Scientist: The target is a bacterial VapC family toxin of a type II toxin-antitoxin system.

Target sequence: MYLLDTNIWLWMVEEPQRLSAEIATIVKNADNYPFFLSAISVWEVAKKVSLGKLGLSIPVRDWLDKATQDQFIHILPLSVNVSLESTILPGTFHKDPADQIIVATARHHNLTILTADNLIRTYPHVKTISNQSHSSYIPGP

Starting minibinder: GPINAFLVEQMLLQAAAFPRMAAEGASVEELREELDKLKRLYESHAEEIARERPEFRDVLEEIGRLMDAFEREVERRAQ

Here is the predicted structure of the unmutated complex.
Amino acid sequence: MYLLDTNIWLWMVEEPQRLSAEIATIVKNADNYPFFLSAISVWEVAKKVSLGKLGLSIPVRDWLDKATQDQFIHILPLSVNVSLESTILPGTFHKDPADQIIVATARHHNLTILTADNLIRTYPHVKTISNQSHSSYIPGP
Amino acid sequence: GPINAFLVEQMLLQAAAFPRMAAEGASVEELREELDKLKRLYESHAEEIARERPEFRDVLEEIGRLMDAFEREVERRAQ
Repeated sequence: MYLLDTNIWLWMVEEPQRLSAEIATIVKNADNYPFFLSAISVWEVAKKVSLGKLGLSIPVRDWLDKATQDQFIHILPLSVNVSLESTILPGTFHKDPADQIIVATARHHNLTILTADNLIRTYPHVKTISNQSHSSYIPGP
Repeated sequence: GPINAFLVEQMLLQAAAFPRMAAEGASVEELREELDKLKRLYESHAEEIARERPEFRDVLEEIGRLMDAFEREVERRAQ
């Protein structure tokens, strides 16, 4: 079962060409449905649009409705337990609250994070699959 | 734009899953639930997408035909 970080979700909908081949294969397989999404990722998109830092192909209210259809997305709440865990994550993890909540959500629900964030990828206390772009690809025979 | 293409792709992925689930021994109830999910997604968006992006009309018509075929298959298995 997979949890999308905010950028993977956004690219899945808006710019699927930015997904790595591995992540693209995962998200295009209905056997993996639903993909889980933290409520904080919904907030992040709405907030970035409100600040003019993110442009979407349609108005944000309509975009969010269409991009969270329950046929392929299940939204996980910021529960009391997740909120607490996000503040006491083991080891060293950076201070971005949204990343802390995403990691805590994945840990609480035993999910693997599909992520484009190197700080999430390298955190040893959560399962991840990293979005990699290989600009120096060398074709095989 | 991209959201309409994304929704059509989701409908196609859902439609492709149905015959696999049937072949793997899904119950009539499980198949009906999966078909109902596809139908809700289609009914919520297909008319608007076809109006806004005419290039999707043919594929949306095909999805509609697949949904009709899946409905008949569910009814056949329920007998």

All structures and outcomes here are computed predictions rather than measurements, and real binding may differ.

What does I3E do to the binder?

Colleague: It is predicted to weaken binding greatly. I3, in the binder's first helix, rests against target I58 and K66, and with glutamate no reliable binding mode emerges. A charged group probably suits this partly greasy patch poorly.

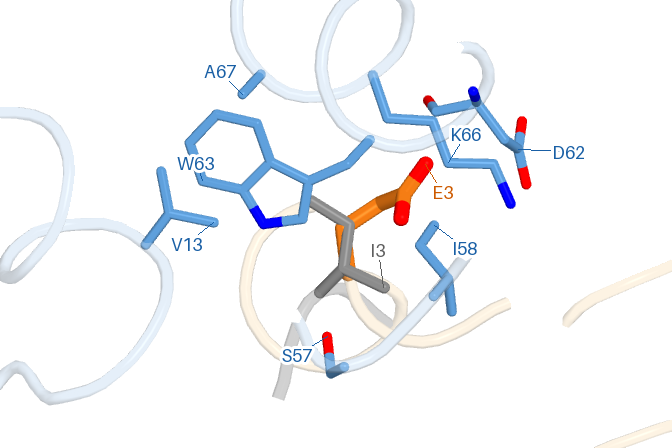
I3E laid onto the earlier pose, with the old side chain gray, the new one orange, and target residues, including I58 and K66, blue. These views use one predicted model apiece and draw its polar contacts as dashes; the discussion ignores those that don't recur across predictions.

Scientist: And L7W, a turn further along that helix?

Colleague: It underperforms badly in silico. Leucine lies against target K66, whereas the tryptophan variant cannot be placed with confidence. The double ring may be too bulky for the space.

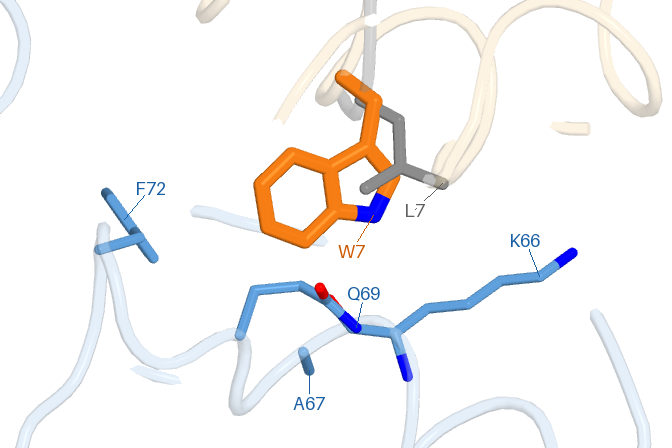
L7W beside target K66, A67, Q69 and F72.

Scientist: How does E9Q compare with the start?

Colleague: It is predicted to be strongly deleterious. Binder E9, also in the first helix, forms a salt bridge with target K28. Glutamine keeps roughly the shape without the charge, and the complex becomes uncertain, suggesting that the charge matters.

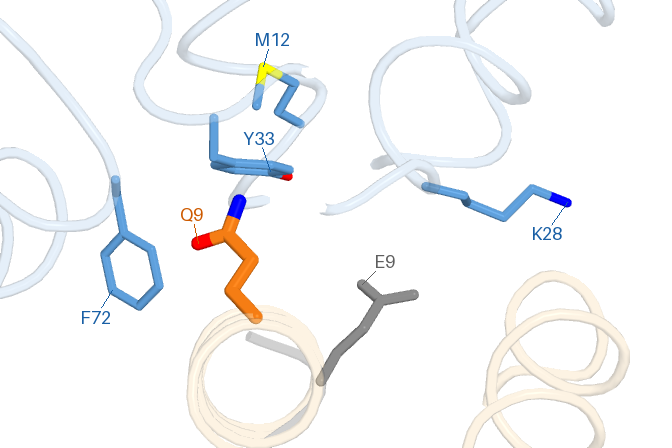
E9Q with target M12, K28, Y33 and F72.

Scientist: What about A17L, later in the same helix?

Colleague: That replacement is predicted to be neutral, so the start remains the running best. Alanine only grazes target A30, while leucine settles against it, and binder K37 gains packing with target Q71. The added contact brings no evident advantage.

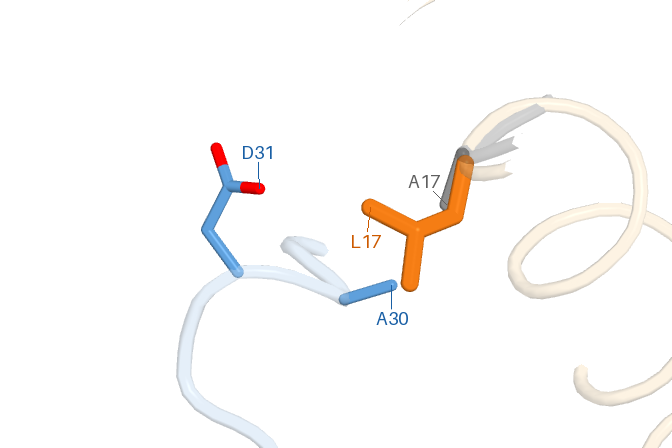
A17L next to target A30 and D31.

Scientist: What happens with E9V?

Colleague: The variant is predicted to bind far more weakly. Valine cannot reproduce the salt bridge to target K28, and no dependable pose appears. Its branched shape also suits helices poorly, but the missing charge is what it shares with glutamine.

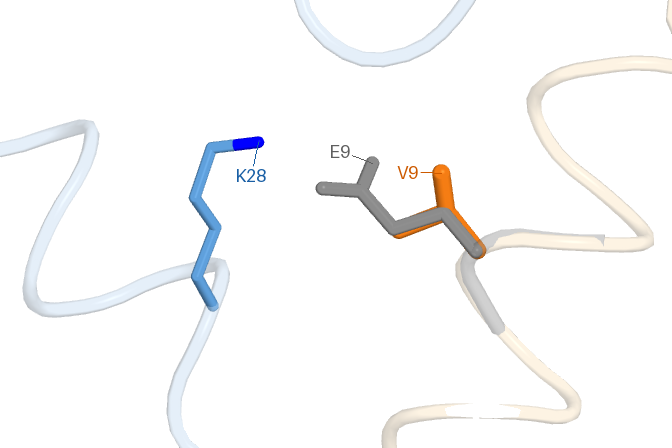
E9V laid onto the earlier pose, near target K28.

Scientist: How does L7Y fare?

Colleague: It is predicted to be very harmful. Tyrosine keeps leucine's contact with target K66, hydrogen bonds to its backbone and reaches target Q69 and F72. Despite some gains nearby, binder L41 loses target Q69, and binder H45 loses both K66 and Q69. Taken with tryptophan, this suggests that a large ring here crowds its neighbors.

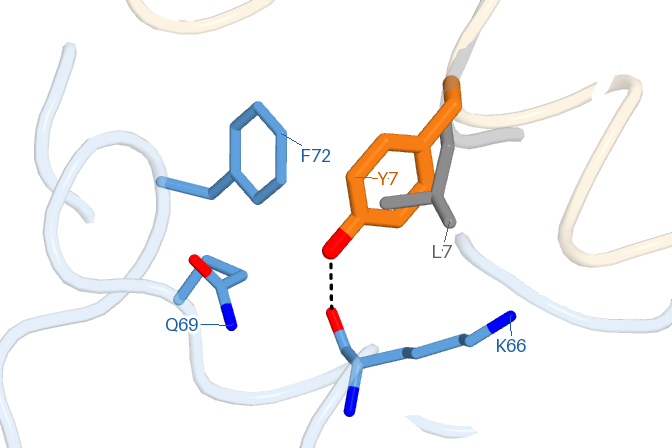
L7Y among target K66, Q69 and F72.

Scientist: What does A17R do?

Colleague: It is predicted to strengthen binding and becomes the running best. Where alanine hardly reaches target A30, arginine lies against it and forms a salt bridge with target D31. Leucine also covers A30 without benefit, so the charge pairing is the likely advantage.

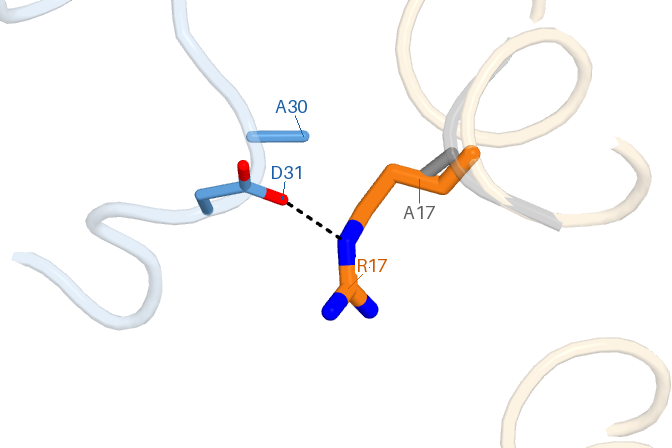
A17R next to target A30 and D31.

Scientist: With A17R carried forward, what about Q10P?

Colleague: This step underperforms by a wide margin in silico. Binder Q10 hydrogen bonds to target Y33 and contacts F72. Proline touches both rings but gives up that bond, and the salt bridge from binder E9 to target K28 also disappears. Lacking a backbone amide hydrogen, proline may distort the middle of the first helix too.

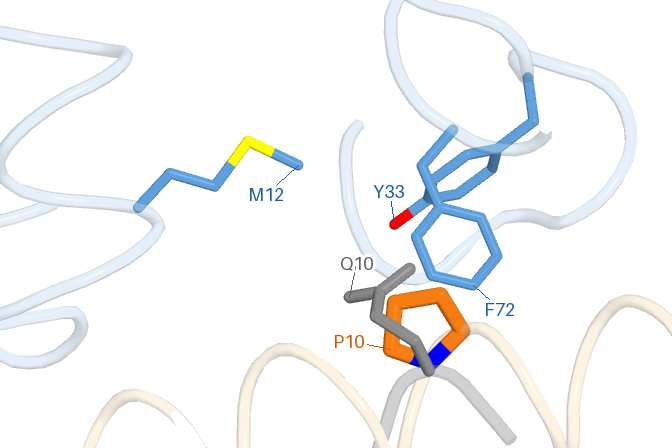
Q10P with target M12, Y33 and F72.

Scientist: And P2G, at the start of that helix?

Colleague: It is predicted to be harmless, with no gain, and is not kept. Proline leans on target E14, while glycine only brushes V13 and E14. Binder I3 picks up target V13, which may offset the loss.

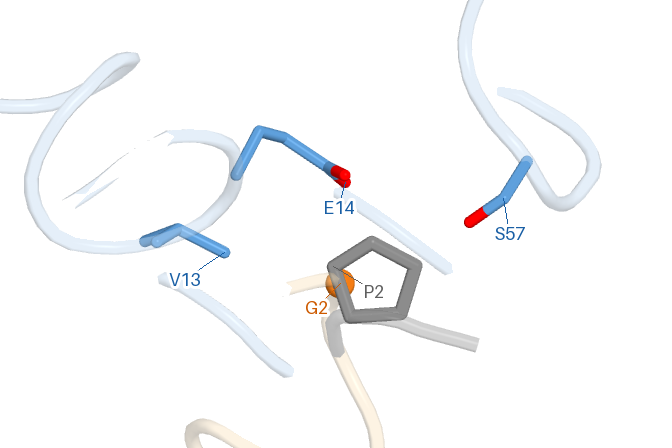
P2G near target V13, E14 and S57.

Scientist: How does L13M compare?

Colleague: It is predicted to weaken binding. Leucine, midway along the first helix, meets target K28. The more flexible methionine extends to target N29, A30 and Y33 as well, and binder I3 gains target V13. These broader contacts do not explain the decline.

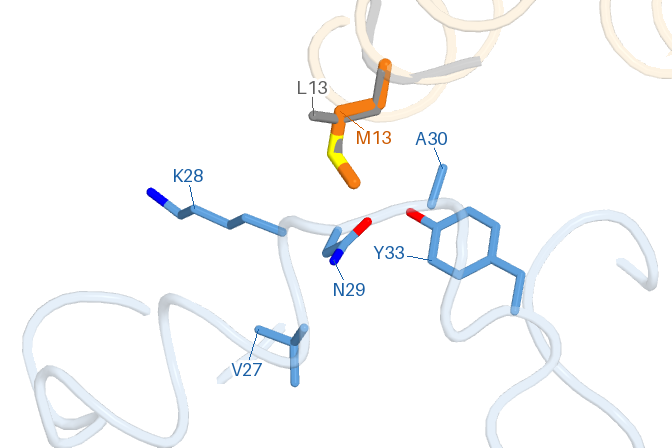
L13M beside target K28, N29, A30 and Y33.

Scientist: What happens with P19K?

Colleague: It outperforms the running best in silico and is kept alongside A17R. Neither residue, late in the first helix, contacts the target consistently. Elsewhere, binder Q10 and L13 gain packing with target Y33, and L13 with A30, while binder R17 leaves A30 and H45 loses its hydrogen bond to target Q69. The effect seems indirect, perhaps because removing proline lets the helix form more regularly.

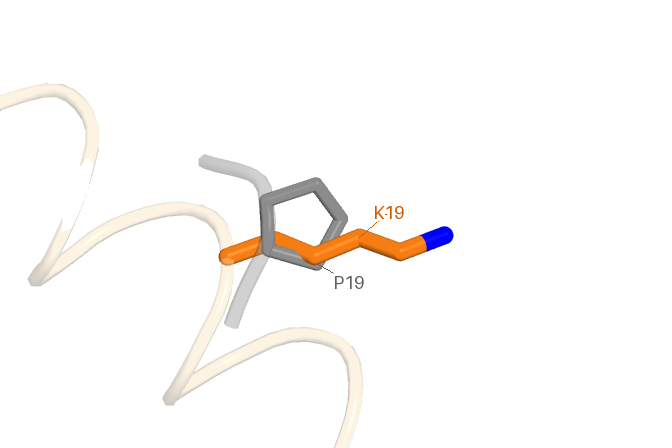
P19K, with no target residue close enough to be drawn.

Scientist: And R20Y, right beside it?

Colleague: That variant is predicted to bind much more weakly. Arginine both rests against target D31 and forms a salt bridge with it. Tyrosine retains only the packing, and binder L13 slips off target A30. As at binder position 17, positive charge appears to be what counts near D31.

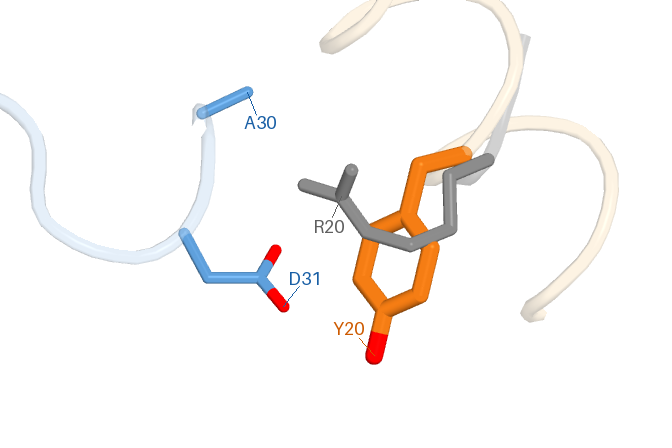
R20Y next to target A30 and D31.

Scientist: What does L41H do in the binder's second helix?

Colleague: It is predicted to be highly deleterious. Leucine sits against target Q69 and Q71, and histidine trades Q69 for F72. Binder L7, Q10 and L13 lose packing with target F72, Y33 and A30, respectively. The polar ring may unsettle the way the first helix sits.

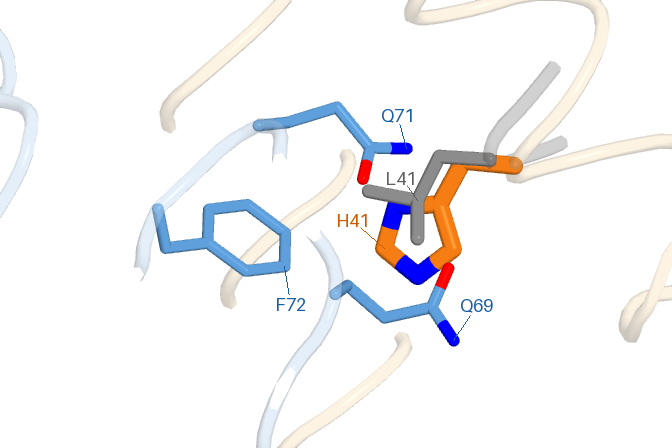
L41H among target Q69, Q71 and F72.

Scientist: And L41Y at the same position?

Colleague: It is predicted to weaken binding sharply. Tyrosine keeps target Q69 and Q71 and adds F72, and binder R17 regains target A30, yet the same first-helix contacts vanish as with histidine. Both rings reach F72 as binder L7 loses it, so they may compete with L7 for room.

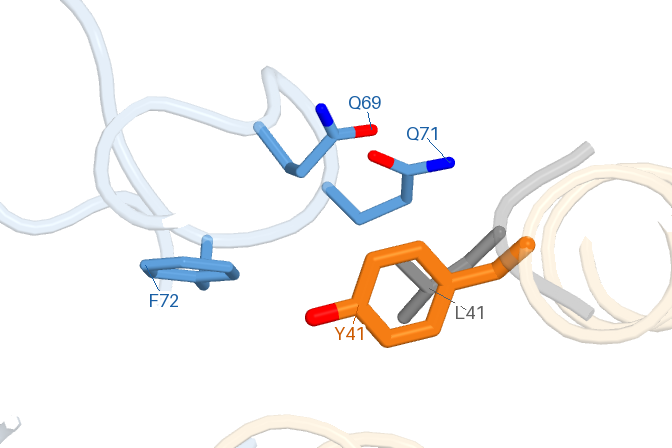
L41Y among target Q69, Q71 and F72.

Scientist: How does E9Y fare?

Colleague: It underperforms in silico. In the running best, E9 only skims target K28. Tyrosine hydrogen bonds to the backbone of target M12 and lies against M12, Y33 and F72, but the binder adopts a different pose. Glutamate may help set the original orientation, which none of its uncharged replacements reliably preserves.

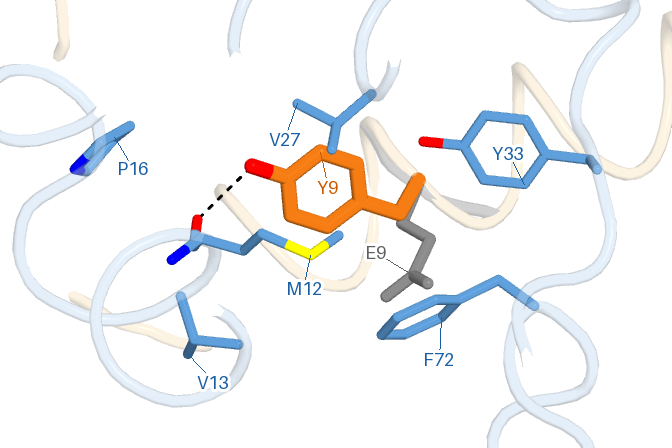
E9Y, with the old binder laid onto the new pose, near target M12, Y33 and F72.

Scientist: What about N4Y, early in the first helix?

Colleague: This replacement is predicted to be beneficial and joins A17R+P19K in the running best. Asparagine has no lasting target contact, whereas tyrosine reaches target I58. Binder I3 gains target W63 and A67, and binder R17 regains A30, though Q10 and L13 give up some packing. The ring plausibly extends the hydrophobic patch around I3.

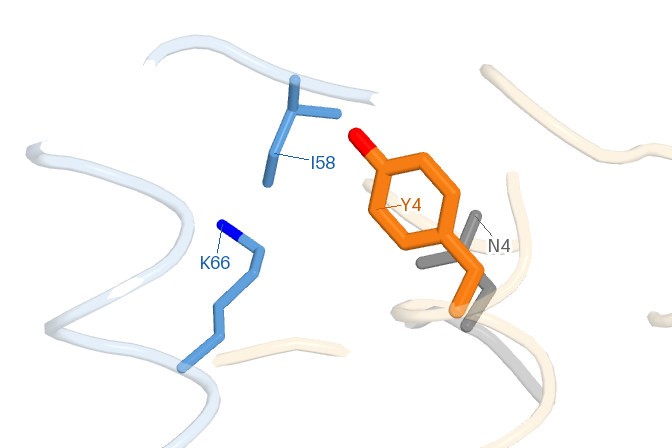
N4Y beside target I58 and K66.

Scientist: What does Q14F do on that background?

Colleague: It is predicted to be neutral and is not carried forward. Glutamine, in the first helix, touches target Q71 and hydrogen bonds to its backbone. Phenylalanine drops the bond, keeps the contact and adds target Y33, while binder Q10 and L13 recover their packing. The gains and the loss may roughly cancel.

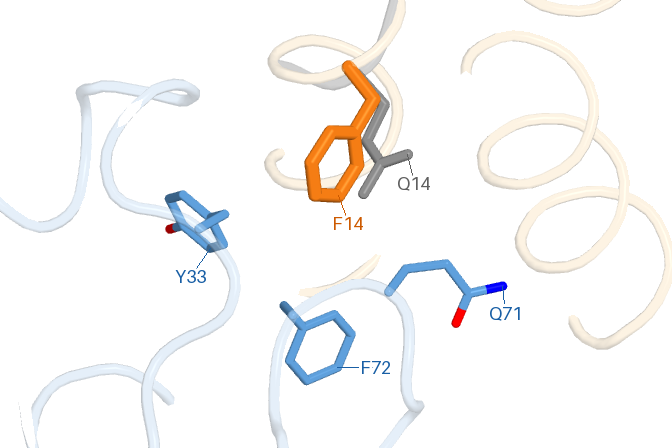
Q14F with target Y33, Q71 and F72.

Scientist: And P2F?

Colleague: It is predicted to be harmful. Phenylalanine touches target E14 as proline does, and its backbone adds a hydrogen bond to E14. Binder Q10 also gains packing with target Y33, so the contacts leave this outcome unexplained.

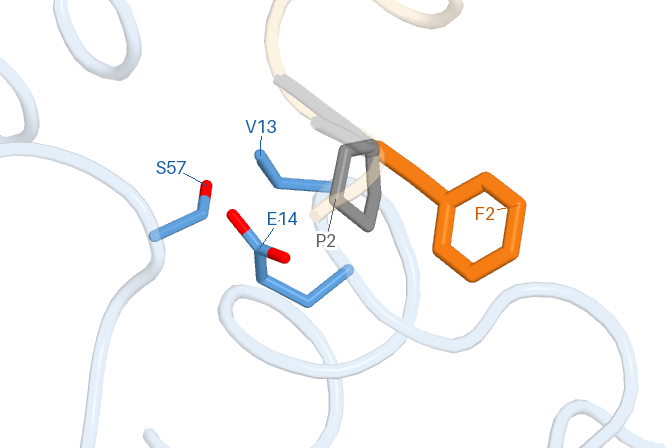
P2F near target V13, E14 and S57.

Scientist: Which design comes out best overall?

Colleague: It is N4Y+A17R+P19K, which is predicted to bind far more tightly than the start, with a confidently modelled interface.

Final sequence: GPIYAFLVEQMLLQAARFKRMAAEGASVEELREELDKLKRLYESHAEEIARERPEFRDVLEEIGRLMDAFEREVERRAQ

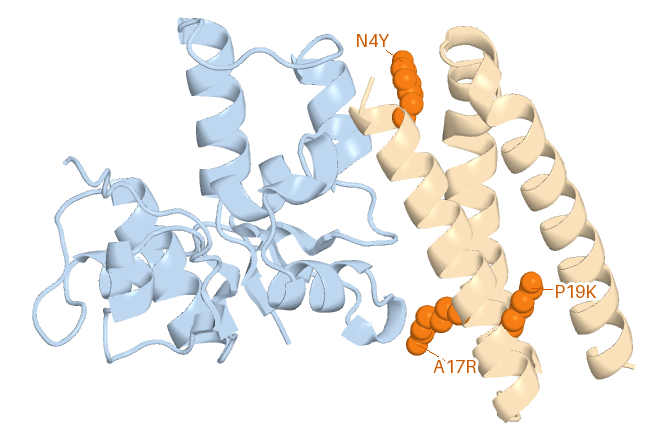
The whole final complex, with the target pale blue, the binder pale orange and the side chains of N4Y+A17R+P19K as orange spheres.

Scientist: So what does this target want from a binder?

Colleague: The predictions favor a first helix that begins with hydrophobic contacts. Binder I3 and an aromatic Y4 cover the area around target I58, while binder F6 and L7 meet target F72. Further along, they favor matched polar partners: an acidic E9 for target K28, a hydrogen-bonding Q10 for target Y33, and arginines at 17 and 20 for target D31. Leucine is preferred over the alternatives tried at binder positions 7, 13 and 41, and lysine over proline at 19.

From the second helix, binder K37, R40, H45 and E48 make polar contacts with target Q71, D70, Q69 and K66, respectively, though no step tests them, or F6, directly.

The predictions argue against an acid at binder position 3, rings at 7 or 41, phenylalanine at 2, proline within the first helix, and losing the charge at 9 or 20. They favor side chains that suit their partners and leave room for their neighbors, since added contact alone often brings no expected gain.